The target is an SH3 domain-containing protein from a Deltaproteobacteria bacterium, possibly just one domain of it: MRIIRIAAATTLIGALFSITGCSHKLVGRGGETTVSVFPSKKDFDNVMSMKSQGGAEGMVGGLGETFMARKVVGDTPVKVLSSDSEGDEIQVLQGPDAGLRGYVAKDNVD

Our starting binder is a nanobody, numbered sequentially along its chain: QVQLVESGGGLVQAGGSLRLSCAASGSIRSAFLTGWYRQAPGKQRELVAAIIIPGITFYADSVKGRFTLSRDNAKNTVYLQMNSLKPEDTAVYYCNVRTRRSYWGQGTQVTVSS

Structure prediction before any mutation:
Amino acid sequence: MRIIRIAAATTLIGALFSITGCSHKLVGRGGETTVSVFPSKKDFDNVMSMKSQGGAEGMVGGLGETFMARKVVGDTPVKVLSSDSEGDEIQVLQGPDAGLRGYVAKDNVD
Amino acid sequence: QVQLVESGGGLVQAGGSLRLSCAASGSIRSAFLTGWYRQAPGKQRELVAAIIIPGITFYADSVKGRFTLSRDNAKNTVYLQMNSLKPEDTAVYYCNVRTRRSYWGQGTQVTVSS
């Protein structure tokens, strides 16, 4: 995993370390150019549980994702606020979705 | 903890109608999913209809146009209006509510005679 490092007051240090400990970016997977950012881990868990069932329940999970999650373009810089085994709580740092806080799958952060 | 009690099942002739009710012991306003499954003898339980979020309702293809799902948040109750019933609709119907957990009712039998 690549950590994007930001020096606080001195800008001469380019490749140091993450001063915030959390400069990352969103990564699309499976050919996707966007990442679903869920309002909460609870919403993520519900959607993923339904999608894993396939069939009608999988379709319901997909509808849940479409209407609950914000799609954010890949390579968007984010700050990781917390992590668990399934994903990360992030905050978007730049772009039209700057300030957006939500939960994303583990594989969607680099 | 949410408890769910189904009612409204019974025996009905093909072409008839039934209205199922599911009364919840607590608020279902914030549920991720509120809906109905059914299970016929020897078959897997299948999703029939669900409210996912306000304004978004799913229906299985086999019931679309015949069944209508609605919710009364003030009464914490979910309804399934079943019209133009067919023998193939014969099953035990289960109310399901998903919040942080998935809650199920005990089921209500619907039998459609030809």

Every structure and outcome here is computed rather than measured, with effects on binding judged from how the predicted complexes rank.

We begin with F58I, in the binder's CDR2, and it ranks far lower. In the parent sequence, F58 lies against the target's A56 and V60, whereas the variant has no reliable placement. Isoleucine is also hydrophobic, so greasiness alone seems insufficient here.

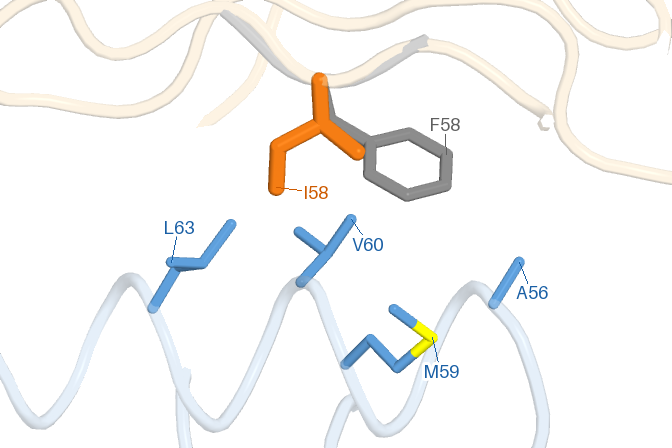
F58I overlaid on the parent's pose near target A56, M59, V60 and L63, with the old side chain gray, the new one orange and target residues blue. These views use one predicted model apiece and draw its polar contacts as dashes; some don't hold up in repeat predictions, and the text doesn't count them.

Now to CDR1, where F32D brings a large predicted loss. The phenylalanine nestles among the target's N46, V47, M50 and M68, and with aspartate the complex becomes uncertain. A small, charged group is probably a poor partner for that mostly nonpolar patch.

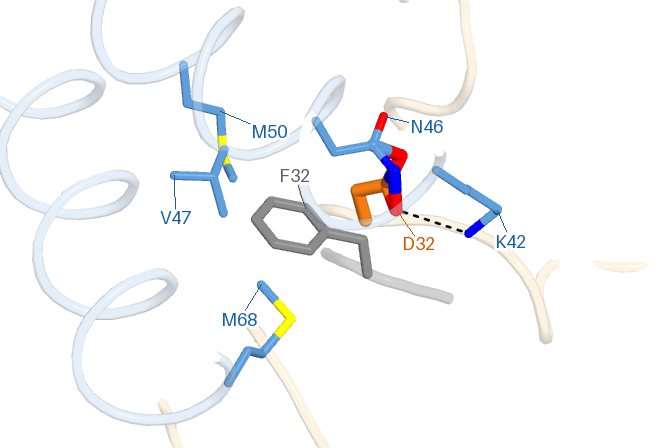
F32D with target K42, N46, V47, M50 and M68.

Back at binder position 58, F58K falls far below the parent sequence. No trustworthy pose emerges. Lysine trades the flat ring for a flexible chain with a positive tip, which target A56 and V60 cannot neutralize.

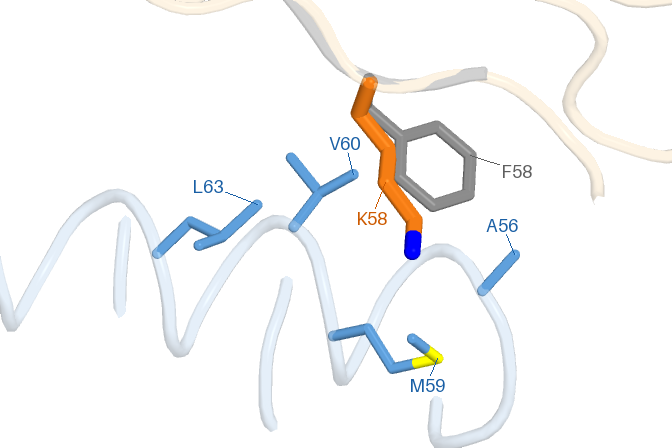
F58K overlaid on the parent's pose, beside target A56, M59, V60 and L63.

The next round combines T34W/I53M/F58G, and the predicted loss is large. Binder T34 has no consistent contact, I53 only grazes target M68, and the variant cannot be placed with confidence. Removing the side chain at 58 is the obvious suspect, though this combination cannot isolate it.

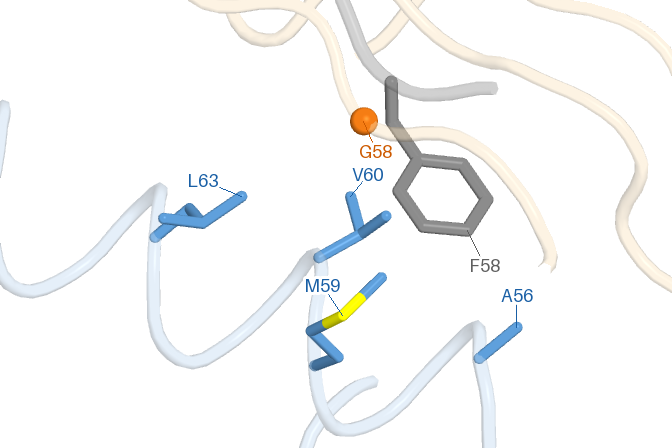
F58G with target A56, M59, V60 and L63.

What about F32L? It ranks much lower, with no dependable pose. Leucine keeps the nonpolar character, but it may be too small or the wrong shape to span target N46, V47, M50 and M68 as the ring does.

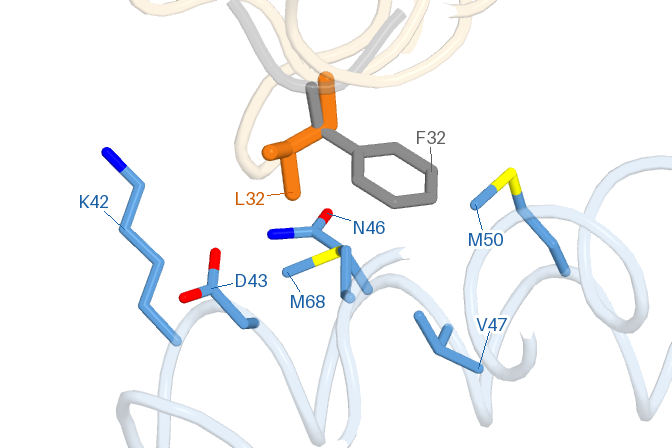
F32L among target K42, D43, N46, V47, M50 and M68.

A31G/P54D/S102G changes all three binder loops and produces a large predicted loss. None of the original residues touches the target steadily, and the variant's placement is uncertain, so contacts don't explain this. Adding glycines and removing a proline might loosen the loops.

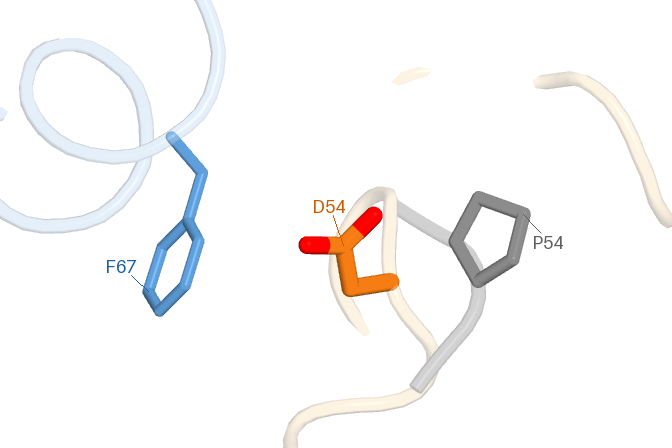
P54D near target F67.

With I52E, in CDR2, the design drops far down the ranking. Binder I52 rests on the target's V60 and L63, while the glutamate version finds no convincing pose. Pressing a charge against those hydrocarbon side chains would probably cost it water with nothing in return.

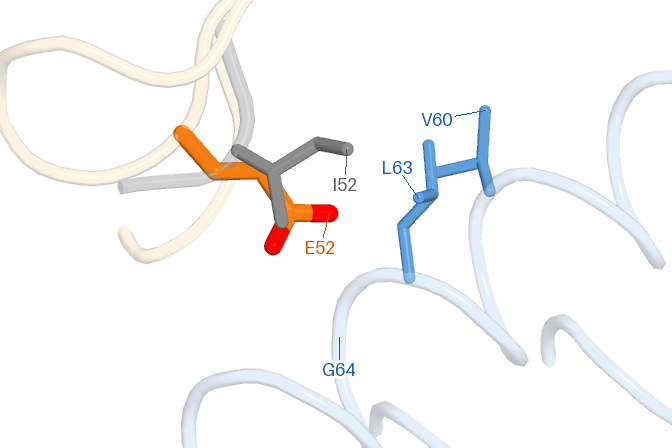
I52E overlaid on the parent's pose, next to target V60, L63 and G64.

L33S, in CDR1, ranks about level with the parent sequence. Leucine and serine both merely brush target M50 and V60. Elsewhere, contacts reshuffle: the binder's hydrogen bond to target E57 passes from Y37 to S102, and binder R98 gains one to target S49. These shifts may cancel out, and we keep leucine.

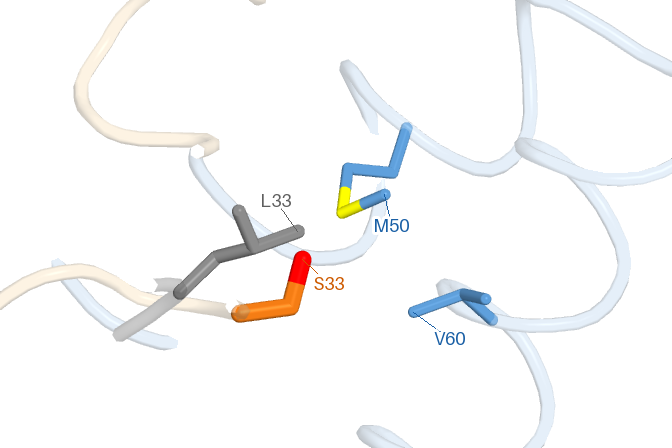
L33S beside target M50 and V60.

For F32G/L33M/R98I, we see a large predicted loss and no reliable complex. The swaps remove the binder's ring at 32 and replace its CDR3 arginine, both of which lean on target M50. Losing the ring would fit the earlier rounds, but we cannot apportion the blame.

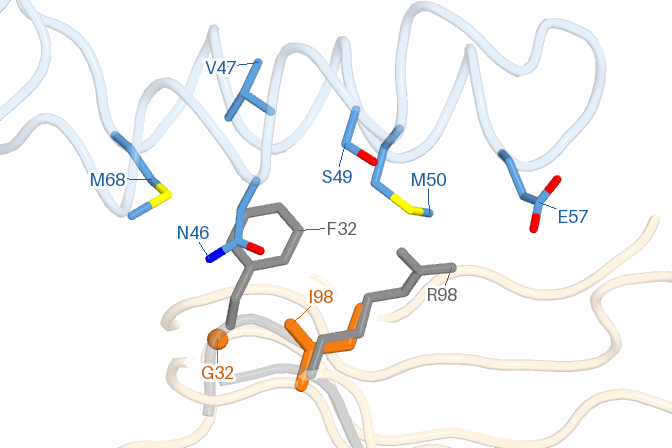
F32G and R98I overlaid on the parent's pose, with target N46, V47, S49, M50, E57 and M68.

Next is I52N, which ranks far lower. Again the packing against target V60 and L63 gives way to an uncertain pose. Asparagine is neutral, so polarity, even without charge, appears unwelcome here.

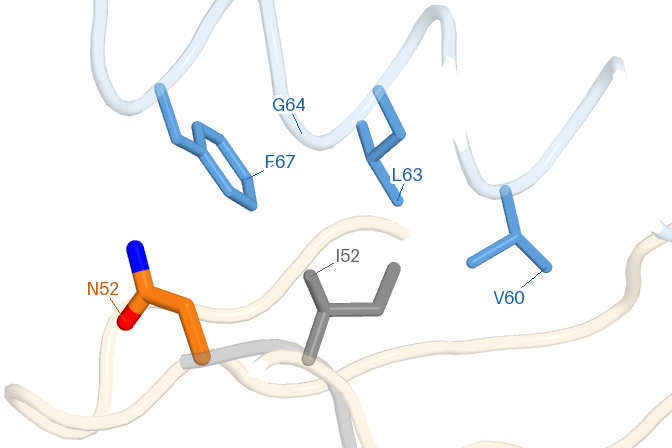
I52N near target V60, L63, G64 and F67.

F58H comes out as a large predicted loss, without a credible placement. Histidine offers target A56 and V60 a ring, but a smaller, more polar one. This surface seems to want a broader hydrophobic face.

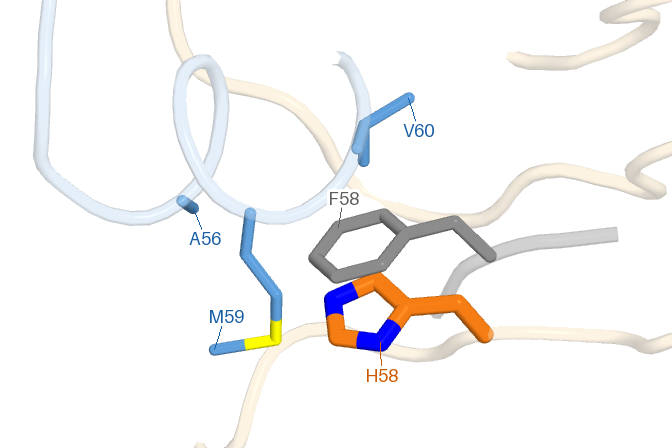
F58H with target A56, M59 and V60.

Trying F32Y/I53F/T99S puts the design far below the parent sequence. This time we have a pose to read. Binder Y32 retains target N46 but loses V47, M50 and M68, and S99 lacks the backbone hydrogen bond that T99 makes to target N46. Binder F53 settles on target M68, while I52 slips off target L63. The tyrosine's hydroxyl may fit poorly, although no swap is tested alone.

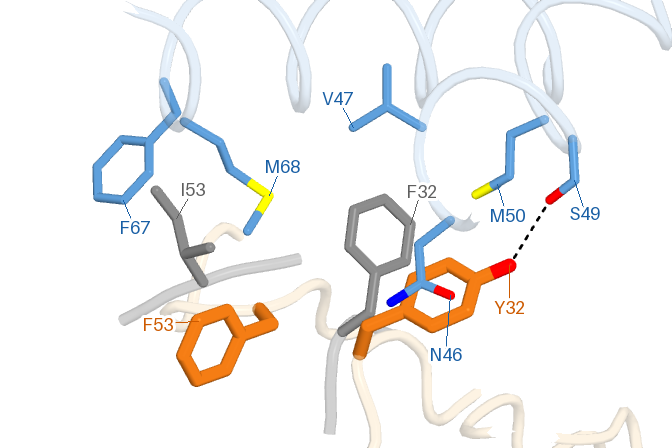
F32Y and I53F with target N46, V47, S49, M50, F67 and M68.

S30D/I56V/R100E gives a predicted gain, and this becomes the parent sequence. The three positions keep much the same roles: binder D30 has no steady partner, V56 still meets target F67, and E100 lies against target K42 as the arginine did. A more negative binder could suit that lysine, but no salt bridge appears, and no single swap can take the credit.

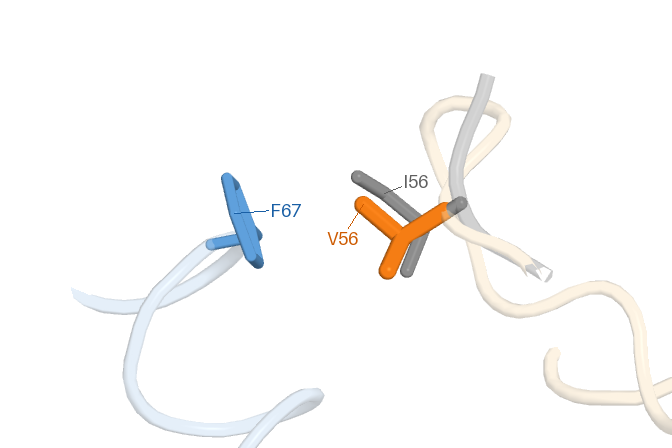
I56V beside target F67.

On this new background, R98W ranks far lower. Binder R98 now runs along target N46 and M50, whereas the tryptophan variant has no secure pose. A slender, flexible chain with a polar end may suit this partly polar spot better than a rigid hydrophobic group.

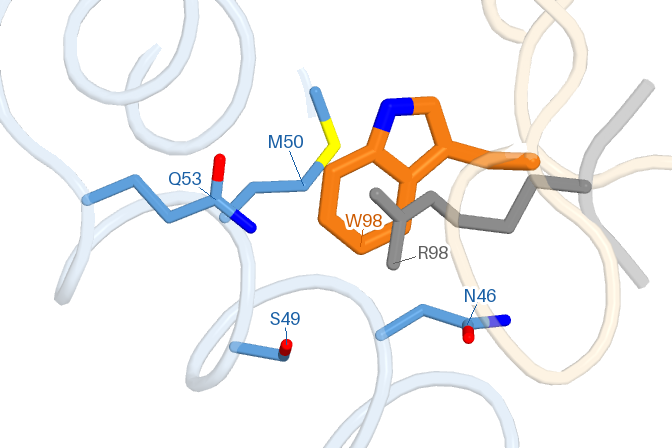
R98W near target N46, S49, M50 and Q53.

I52L/P54T/F58Y leaves the ranking essentially unchanged, so the parent sequence stays. Binder L52 keeps target L63 but lets go of V60, and T54 touches target F67 just as the proline does in this background. Binder Y58 covers target A56, M59 and V60, like the phenylalanine. In this company, at least, another six-membered aromatic ring is tolerated at 58.

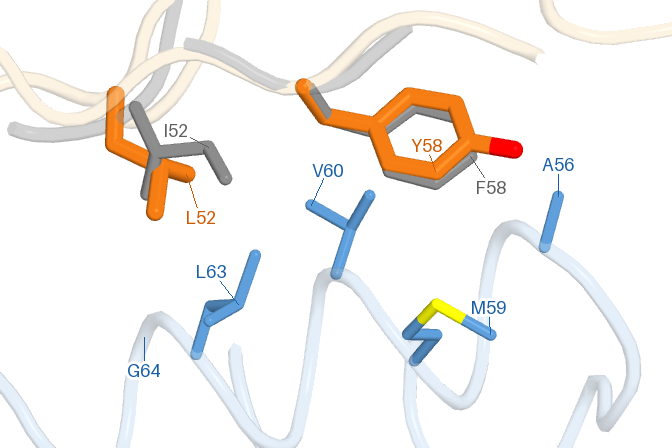
F58Y and I52L with target A56, M59, V60, L63 and G64.

Taken alone, I52L ranks higher, and we carry it forward. The leucine holds target V60 and reaches M68 in place of L63, while binder D30 gains a backbone hydrogen bond to target K42. Unlike glutamate and asparagine, leucine keeps the position nonpolar, and its different branching may fit better. This also suggests that P54T and F58Y together offset its benefit in the previous round.

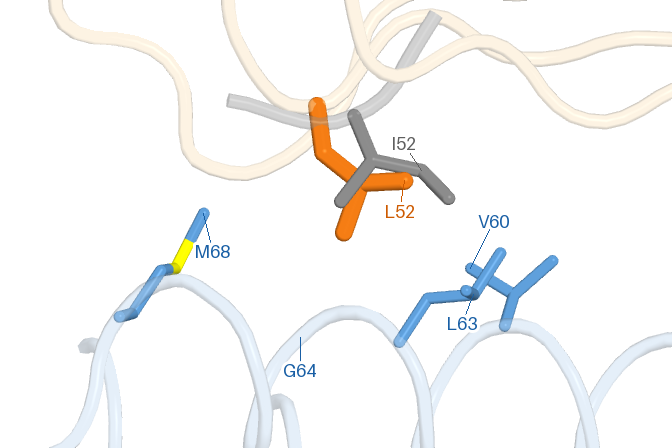
I52L among target V60, L63, G64 and M68.

Then comes V56K, a large predicted loss. The lysine still lies against target F67, but the hydrogen bonds from binder D30 to target K42 and from binder Y37 to target E57 disappear. A compact hydrophobic residue, valine or isoleucine, seems to seat the binder better than this long, charged one.

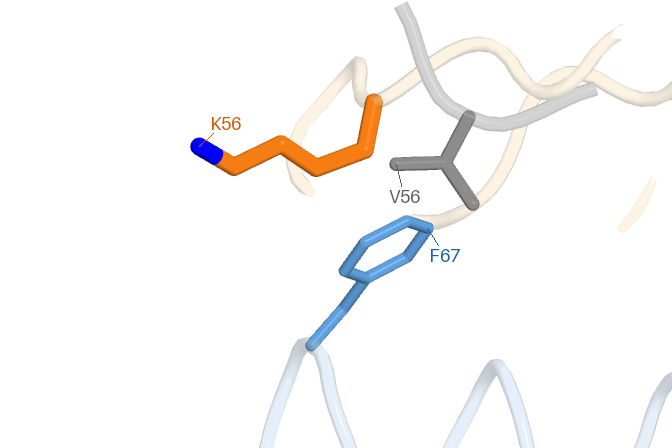
V56K beside target F67.

L33D sends the ranking sharply lower. Binder L33 now sits against target M50, whereas aspartate only skims M50 and V60. The same two hydrogen bonds vanish, although binder R98 gains one to target N46. Serine was tolerated in an earlier background, so the trouble may be the charge beside nonpolar residues more than the loss of bulk.

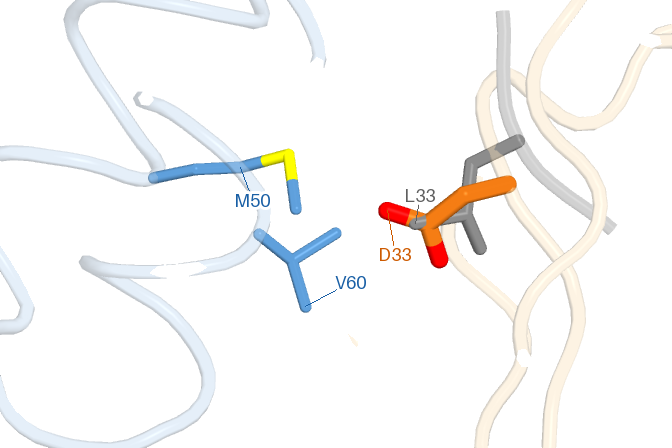
L33D near target M50 and V60.

With I53R we get a predicted gain, and the swap is kept. The isoleucine makes only glancing contact with target F67 and M68, while arginine reaches target D43 and forms a salt bridge. Binder P54 also meets target M68, and binder R98 hydrogen-bonds to target N46, though D30 loses its bond to target K42. The likely benefit is that a loosely engaged position now has a complementary charge to pair with.

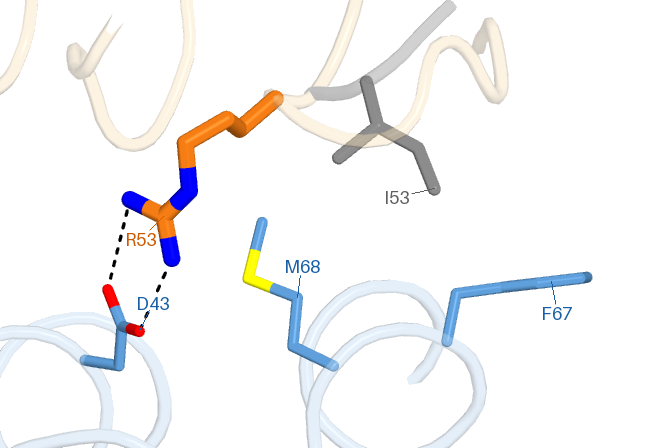
I53R with target D43, F67 and M68.

That gives us the best design overall, carrying S30D/I52L/I53R/I56V/R100E. It ranks far higher than the start, and its predicted interface is confident.

Here is its sequence: QVQLVESGGGLVQAGGSLRLSCAASGSIRDAFLTGWYRQAPGKQRELVAAILRPGVTFYADSVKGRFTLSRDNAKNTVYLQMNSLKPEDTAVYYCNVRTERSYWGQGTQVTVSS

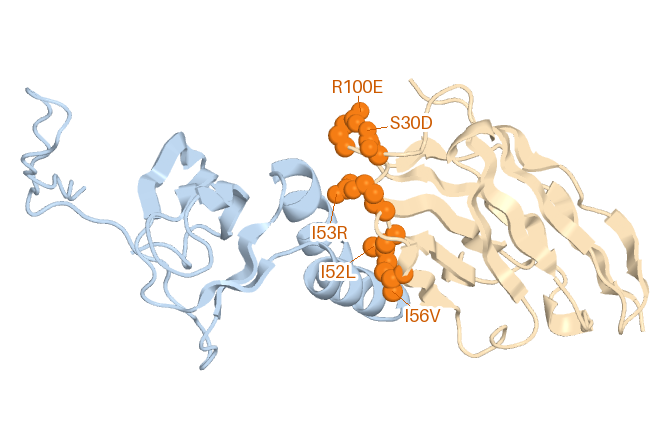
The whole final complex, with the target pale blue, the binder pale orange and side chains that differ from the start as orange spheres.

So what does this target want? The predictions favor a binder that covers its helical, largely hydrophobic surface with well-fitted nonpolar side chains. Binder positions 32 and 58 are especially particular. At 32, they favor phenylalanine, against target N46, V47 and M68. At 58, they favor phenylalanine over target A56, M59, V60 and L63, with tyrosine a possible alternative. Around these rings, the preferred binder residues are leucine at 52 for target V60 and M68, a compact hydrophobe at 56 for target F67, and an uncharged residue at 33 near target M50.

Polar groups are favored where they find partners. Binder R53 pairs with target D43, R98 hydrogen-bonds to target N46 and S49, and the backbone of T99 also engages N46. In the binder's framework, Y37 hydrogen-bonds to target E57 and L47 lies on target A56, E57 and V60, though neither is varied here. The acidic residues at binder positions 30 and 100 are supported only as part of a combination.

The predictions argue against shrinking either aromatic ring, putting a polar residue at binder position 52, or placing tryptophan at 98. They also disfavor the charges tried at 32, 33, 56 and 58. On this surface, a charge is expected to help binding where the target offers an opposite one within reach.